Substitutions in a minibinder against a Collimonas pectate lyase-like protein

The target is the parallel beta helix pectate lyase-like protein from Collimonas sp. PA-H2.

Target sequence: MTIHAGWRGVVMGGGGNVLRDSTIDVDGHTAVYMYGPGSIIENNTIIIHRNGDAKPFDAAIKLRDAHGAVVRNNRIIYKGGWLGKAPAAVNLLDSTDVLIEGNTVENFDKLVRINGDSKYAEKDNSLK

Starting binder sequence: DRSRQYSVRFDGFLFIFNVPEDADSVTRYVVYDPNDPDFNFRVTVLREGGHLYFELRDKNGNLLHRERLD

This is the structural model for those sequences.
Amino acid sequence: MTIHAGWRGVVMGGGGNVLRDSTIDVDGHTAVYMYGPGSIIENNTIIIHRNGDAKPFDAAIKLRDAHGAVVRNNRIIYKGGWLGKAPAAVNLLDSTDVLIEGNTVENFDKLVRINGDSKYAEKDNSLK
Amino acid sequence: DRSRQYSVRFDGFLFIFNVPEDADSVTRYVVYDPNDPDFNFRVTVLREGGHLYFELRDKNGNLLHRERLD
């Protein structure tokens, strides 16, 4: 399914949300905001075009209260070309039982930033 | 569970949410990051007068956007 996100990104809440097989291309530092348990983000191409310094809280994918979330097989690309600081690819806030696997992440500062009471497992990800 | 997916475009965001078809309840999403001053909203989806509405408020409770979904 293809989702045309706005220039500030896609917001999904209420839990049980699935974002898959989509291209999400934004001018900001965050493409996906997802809230609530049981969320799945898989097989997407996510592109961040923002130039300038990323703030400490910026991330391509922000998960909150996203217990049991799966972030799988995404290509996540930071296309900021300036001297500023790149964001994280995924930020977790109060999210446990998260699985982050098989993602290809390009030009981000780090794969995962954790906040609050968050726990995750990672497997077979590539950061370049 | 029977749910219907709705979307709203506002202020450069695309909000997507599922609403149970037979639910009378107000569905509320807290859509903010306390560390992100540029993303500090409260989203409410509610039934009112037999219709479904999306309401977006800032952190102070001011209504930023209201839209009938059905």
């Amino acid at each position: 399914m293809t989702i045309h996100a706005g220039w500030r990104g896609v917001v999904m809440g209420g839990g049980g949300n699935v974002l898959r097989d989509s291209t999400i291309d934004v001018d900001g530092h965050t493409a996906v905001y997802m809230y609530g348990p049981g969320s799945i983000i898989e097989n997407n191409t996510i592109i961040i075009h923002r130039n300038g310094d990323a703030k400490p809280f910026d991330a391509a994918i922000k998960l909150r209260d996203a217990h049991g979330a799966v972030v799988r097989n995404n290509r996540i690309i930071y296309k900021g070309g300036w001297l500023g600081k790149a964001p994280a690819a995924v930020n977790l806030l109060d999210s446990t039982d998260v699985l982050i696997e098989g993602n290809t992440v390009e030009n981000f500062d780090k794969l995962v930033r954790i906040n609050g009471d968050s726990k995750y497992a990672e497997k077979d990800n590539s950061l370049k | 569970d029977r749910s219907r997916q709705y979307s709203v475009r506002f202020d450069g965001f695309l909000f997507i949410f599922n609403v149970p078809e037979d639910a009378d309840s107000v569905t509320r999403y807290v859509v903010y990051d306390p560390n992100d001053p540029d993303f500090n909203f409260r989203v409410t989806v509610l039934r009112e007068g037999g219709h479904l509405y999306f309401e977006l408020r800032d952190k102070n409770g001011n209504l930023l956007h209201r839209e009938r979904l059905d």

All structures and effects on binding described here are computed rather than measured, and may be mistaken.

1. F15S replaces a phenylalanine on the binder's second strand that rests against target V11. Computed binding goes down sharply, and the starting design is retained. Serine hardly reaches V11, and hydrogen bonds to target H4, W7 and R8 disappear, suggesting that the ring's packing steadies the neighbouring interface.

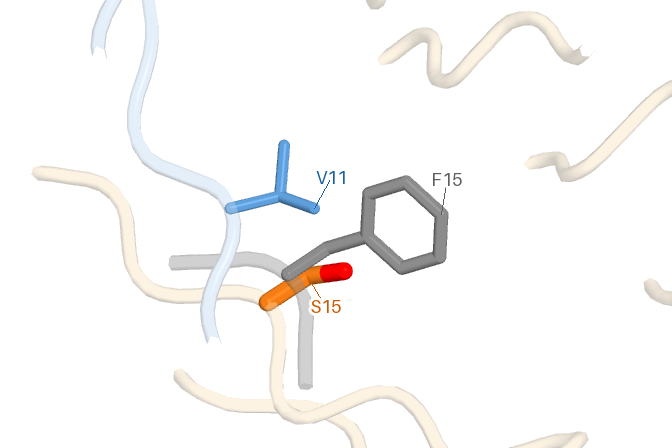
F15S beside target V11, with the old side chain in gray, the new one in orange and the target in blue. The close-ups each come from a single predicted structure, whose polar contacts are dashed; the text goes by what most predictions agree on, which may be fewer bonds.

2. Y32D+P34D alters the binder's third strand and following loop, where Y32 grazes target Y35 and R64, and P34 grazes target R64 and L93. The ranking is essentially unchanged, and neither substitution is kept. D32 gains a salt bridge to R64 and a backbone hydrogen bond to Y35, perhaps offset by the cost of shielding charges from water.

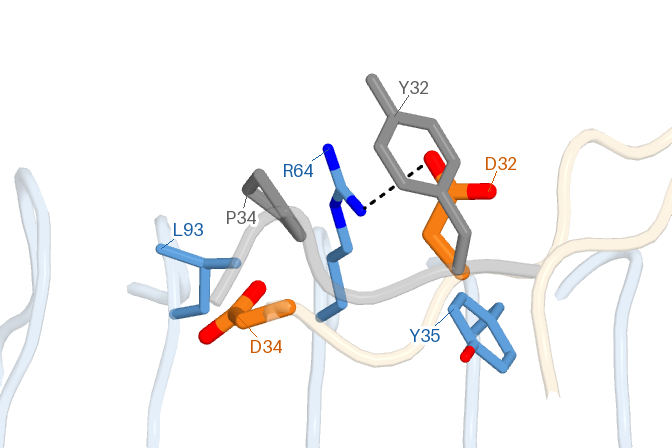
Y32D+P34D with target Y35, R64 and L93.

3. G12W+P37W changes binder loop residues: G12 makes backbone hydrogen bonds with target W7 and R8, while P37 leans on target F57. The variant ranks far lower and is set aside. It cannot be placed reliably on the target; either tryptophan may be too bulky for its loop.

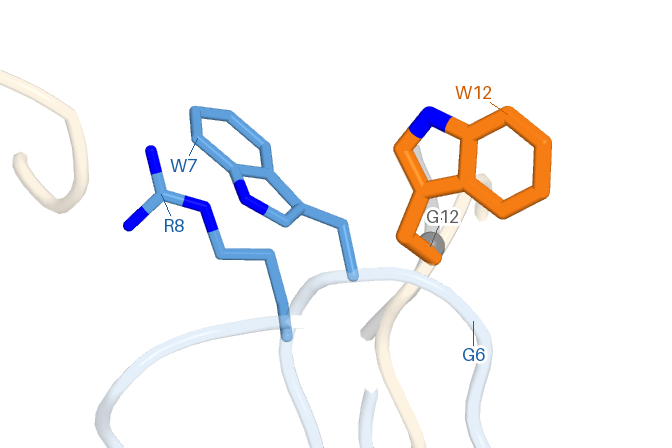
G12W with target G6, W7 and R8.

4. F15R exchanges the binder ring lying against target V11 for a long, charged side chain. The substitution is expected to hurt, so F15 stays. Arginine still contacts V11, though the backbone bond from binder G12 to target W7 is lost. Its hydrocarbon stem probably replaces part of the ring's packing, which would explain a milder loss than with serine.

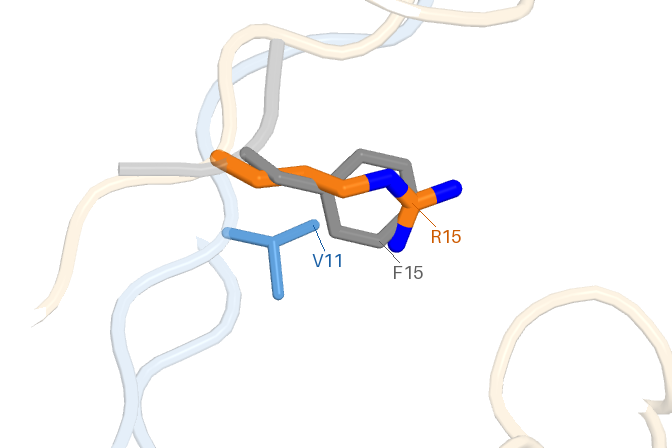
F15R beside target V11.

5. F13E+I16R introduces charges into the binder's second strand. F13 lies against target R8, V11 and Y33, while I16 contacts target I3, V10 and M12 and pairs with the V11 backbone. The result is a far poorer predicted binder and is dropped. No dependable bound arrangement emerges, plausibly because this largely nonpolar surface accommodates one or both charges badly.

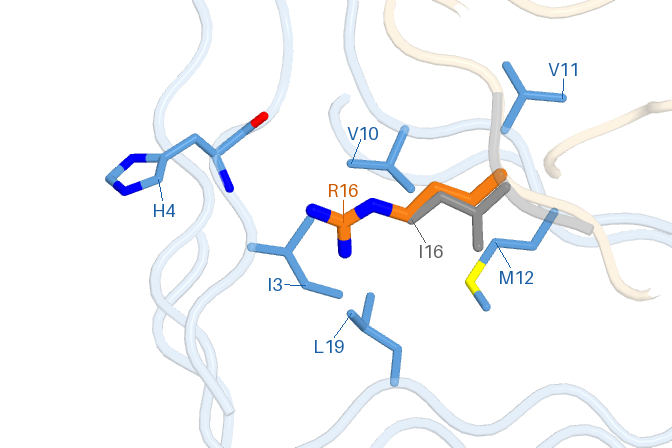
I16R, with the variant laid onto the earlier design's pose, among target I3, V10, V11 and M12.

6. N18A shortens a second-strand binder residue that only brushes target N17. The variant ranks higher and becomes the best design so far. Alanine makes no persistent target contact here, and binder D36 loses its packing with target F57, so the contacts do not explain the gain.

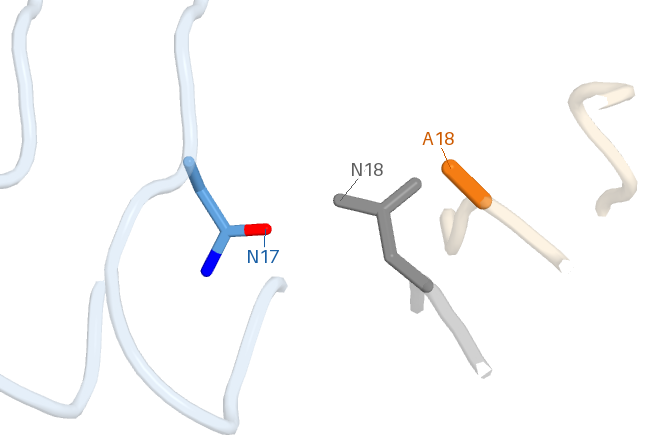
N18A near target N17.

7. G12N adds a side chain where the binder's loop bonds to the backbone of target R8. Computed binding holds level with the N18A design, and glycine is retained. Asparagine keeps that bond and settles against target W7 and R8, but binder D11 loses its backbone bond to R8, possibly cancelling the benefit.

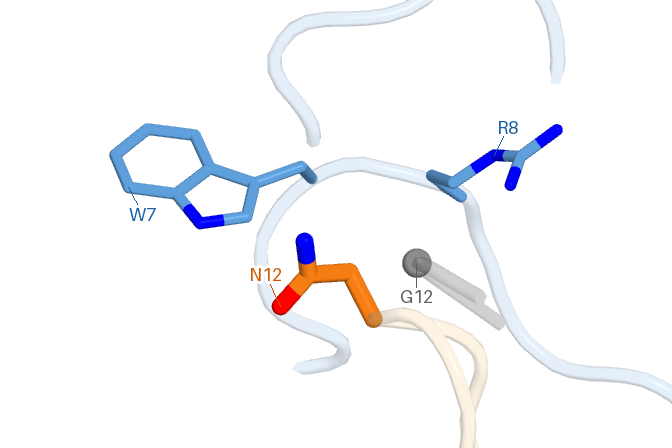
G12N with target W7 and R8.

8. I16F enlarges a binder residue that contacts target V10 and M12 and pairs with the backbone of target V11. The predicted effect is neutral, and I16 stays. The backbone bond survives and the packing goes, while binder N35 gains a hydrogen bond to the backbone of target P56, which may compensate.

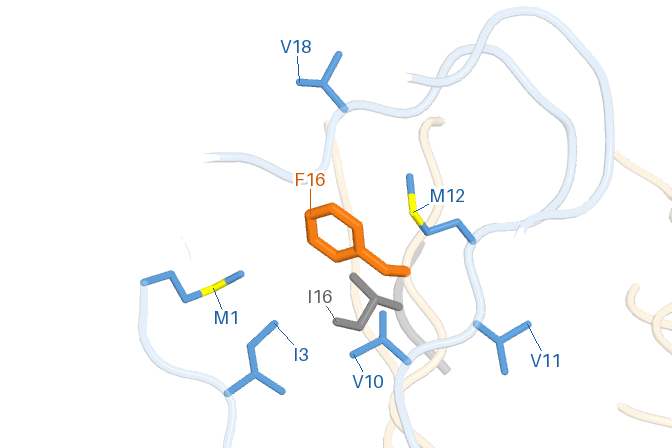
I16F among target I3, V10, V11 and M12.

9. V31E+F39R replaces binder V31, on the third strand against target V11 and Y35, and loop residue F39, against target V11 and Y33. The pair is predicted to destabilize the complex and is discarded. Both new residues make only glancing contact, and binder Y32 loses its backbone bond to Y35. Lost nonpolar packing at either site is a likely cause.

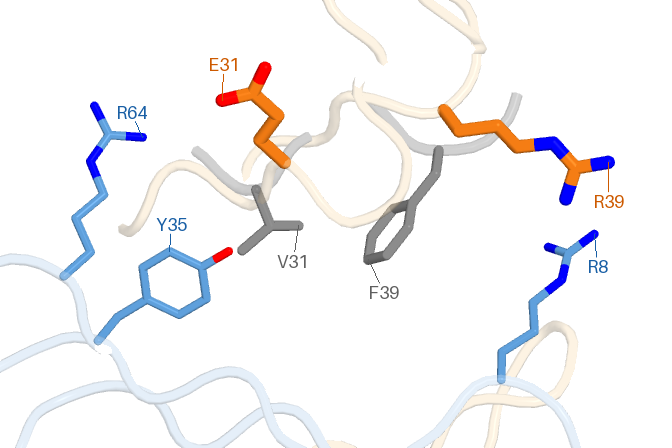
V31E+F39R, with the old binder laid onto the new pose, near target R8, Y35 and R64.

10. Y32H+F39L changes binder Y32, whose backbone bonds to target Y35, and F39, which covers target V11 and Y33. The variant ranks about the same and is not adopted. Histidine adds hydrogen bonding to target R64, while leucine holds Y33 but releases V11, so gain and loss may balance.

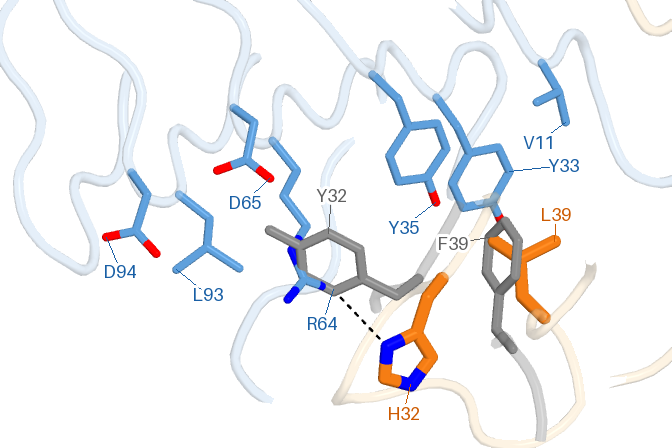
Y32H+F39L with target V11, Y33, Y35 and R64.

11. G12E+V30L alters binder G12, paired with the backbone of target R8, and third-strand V30, which skims target Y35. Computed binding goes down, and both are rejected. L30 remains peripheral; E12 lies against target G6, W7 and R8, but binder D11 loses its salt bridge and backbone bond to R8. The adjacent negative charge may disturb D11, although V30L could also contribute.

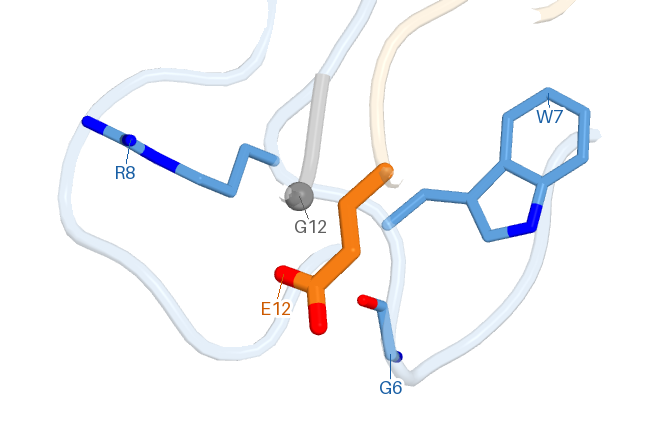
G12E with target G6, W7 and R8.

12. Y29Q removes a ring on the binder's third strand that lies over target G13 and G14. This gives a poorer predicted binder, so Y29 remains. Glutamine hydrogen-bonds to the G14 backbone, but the packing is gone, as is that of binder V31 with target V11. Glycines leave the backbone exposed, and a flat ring probably covers it better.

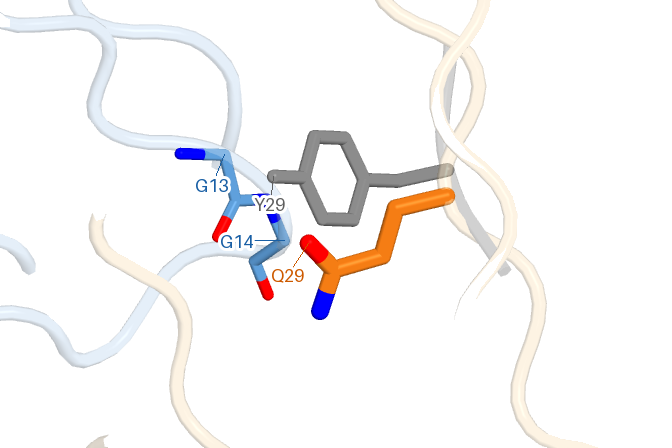
Y29Q beside target G13 and G14.

13. Y29F+D36N removes the hydroxyl from that ring over target G13 and G14, and neutralizes a binder loop aspartate now salt-bridged to target R8. Together they are expected to help, and they join N18A in the best design so far. F29 still covers the glycines, while N36 has no lasting target contact. The contacts offer no explanation, and neither substitution can be credited alone.

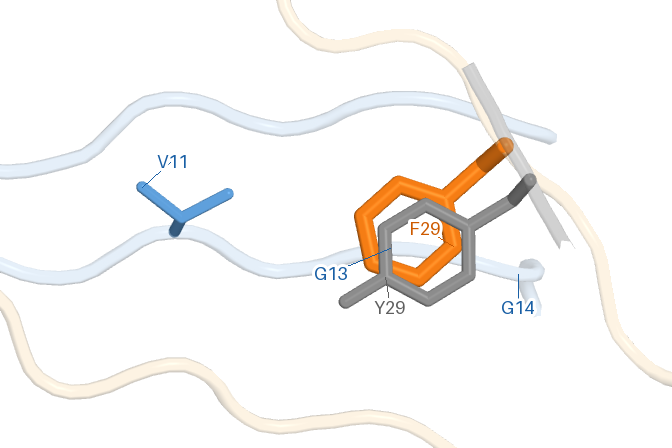
Y29F with target V11, G13 and G14.

14. F17T+F29Y replaces binder F17, a second-strand residue whose backbone bonds to target N17, and restores tyrosine over target G13 and G14. Computed binding goes up, and both are carried forward. Y29 packs as before, and T17 only grazes G13 and N17, leaving the cause unclear. Either ring appears acceptable at position 29.

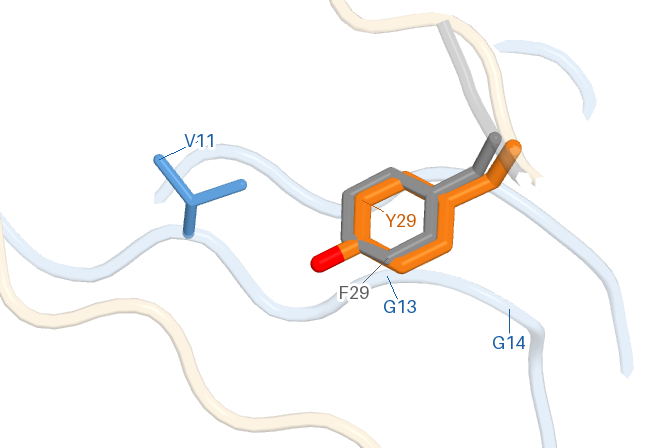
F29Y with target V11, G13 and G14.

15. F13L+Y29Q removes the binder ring nestled among target R8, G9, V11 and Y33, along with the one over target G13 and G14. The variant ranks far lower and is dropped. L13 retains only R8, and Q29 scarcely meets G14. Y29Q alone costs less in step 12, suggesting that F13L adds to the damage, though the backgrounds differ.

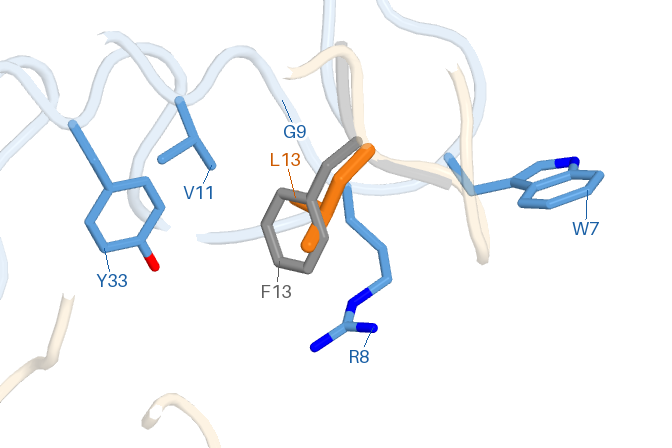
F13L among target R8, G9, V11 and Y33.

16. F13Y adds a hydroxyl to the binder ring contacting target R8, G9, V11 and Y33. Predicted binding barely moves, and F13 is kept. Tyrosine holds R8 and V11 but not G9 or Y33, so an aromatic ring spanning R8 and V11 may suffice.

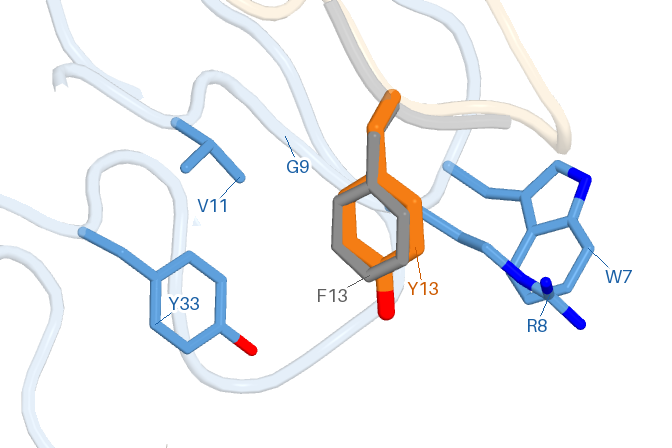
F13Y among target R8, G9, V11 and Y33.

17. Q5L+G12F changes binder Q5, a first-strand residue that touches target N17 and bonds to the backbone of target V18, and G12, paired with target R8. The combination is predicted to destabilize the complex greatly and is discarded. No reliable placement is found. Leucine cannot supply glutamine's side-chain hydrogen bond, and a large ring at position 12 may crowd the loop, consistent with step 3.

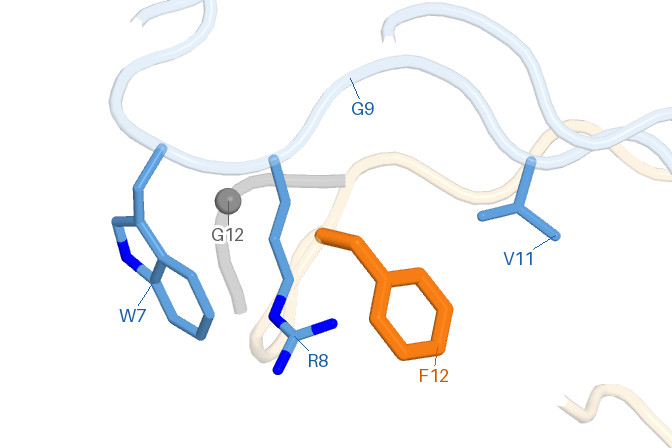
G12F with target W7, R8, G9 and V11.

18. D11L+D33F replaces binder loop aspartates that form salt bridges with target R8 and K62, respectively. Computed binding falls steeply, so both aspartates stay. L11 keeps only its backbone bond to R8, F33 just brushes target Y33, and binder P34 leaves target F57 and L93. Lost charge pairing is the likely reason, though each site's share is unknown.

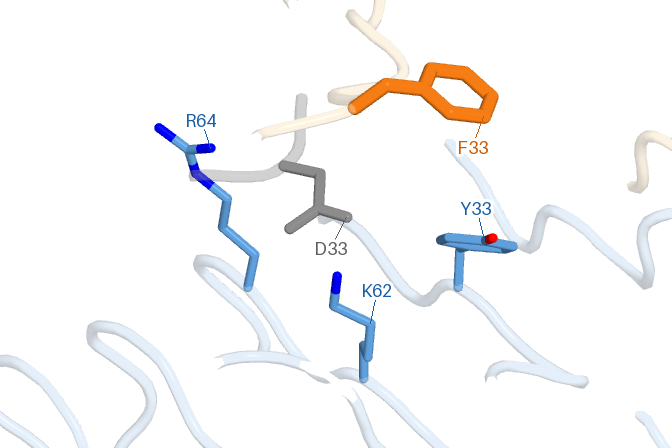
D33F with target Y33, K62 and R64.

19. P34Y replaces a binder loop proline seated against target F57 and L93. The substitution is expected to hurt severely and is not kept. Tyrosine still meets F57, but the binder shifts. Despite a new salt bridge from binder R28 to target D65, binder F13 loses target V11 and binder Y29 loses target G13. Bulk seems a likelier cause than lost rigidity, since aspartate is tolerated here alongside Y32D in step 2.

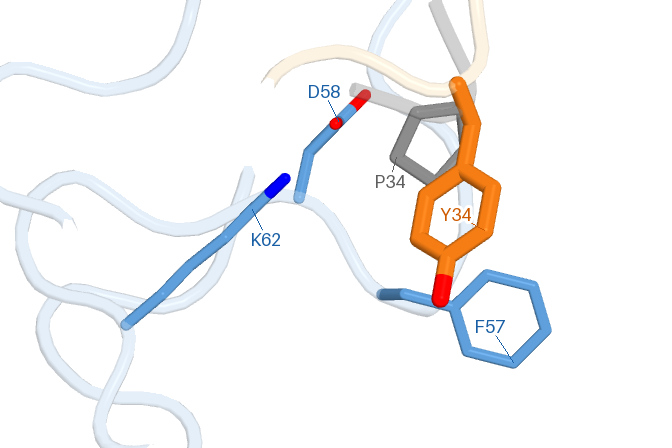
P34Y, with the old binder laid onto the new pose, near target F57, D58 and K62.

The best design overall comes from step 14 and carries F17T+N18A+D36N. It ranks far higher than the start, and its interface is predicted with confidence.

Final binder sequence: DRSRQYSVRFDGFLFITAVPEDADSVTRYVVYDPNNPDFNFRVTVLREGGHLYFELRDKNGNLLHRERLD

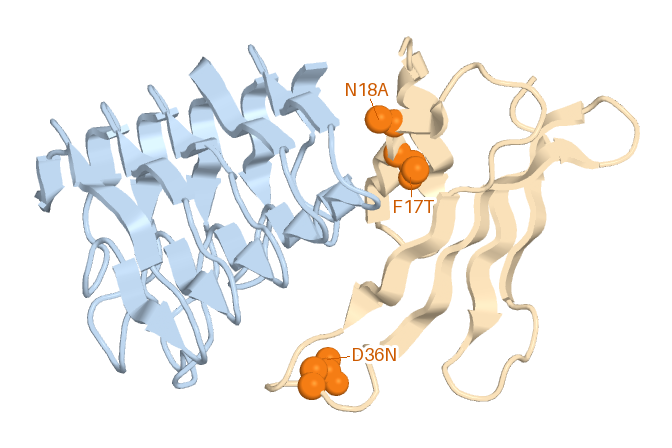
The final complex, with the target pale blue, the binder pale orange and side chains that differ from the start as orange spheres.

The predictions favor a binder whose second strand pairs, through the backbones of L14 and I16, with target G9, V11 and G13, surrounded by nonpolar side chains. On the binder, this means phenylalanine or tyrosine at 13, phenylalanine at 15 against target V11, isoleucine or phenylalanine at 16, and an aromatic ring at 29 over target G13 and G14. Paired substitutions also support nonpolar residues at binder positions 31 and 39, and aspartates at 11 and 33 facing target R8 and K62. Alanine is favored at binder position 18, while T17 and N36 are supported only in combination with other substitutions.

The predictions disfavor charged or small polar residues in the binder's nonpolar patch, a bulky ring in place of P34 and, less certainly, large or acidic residues at position 12. Added polar contacts bring no computed gain in the variants that give up existing packing.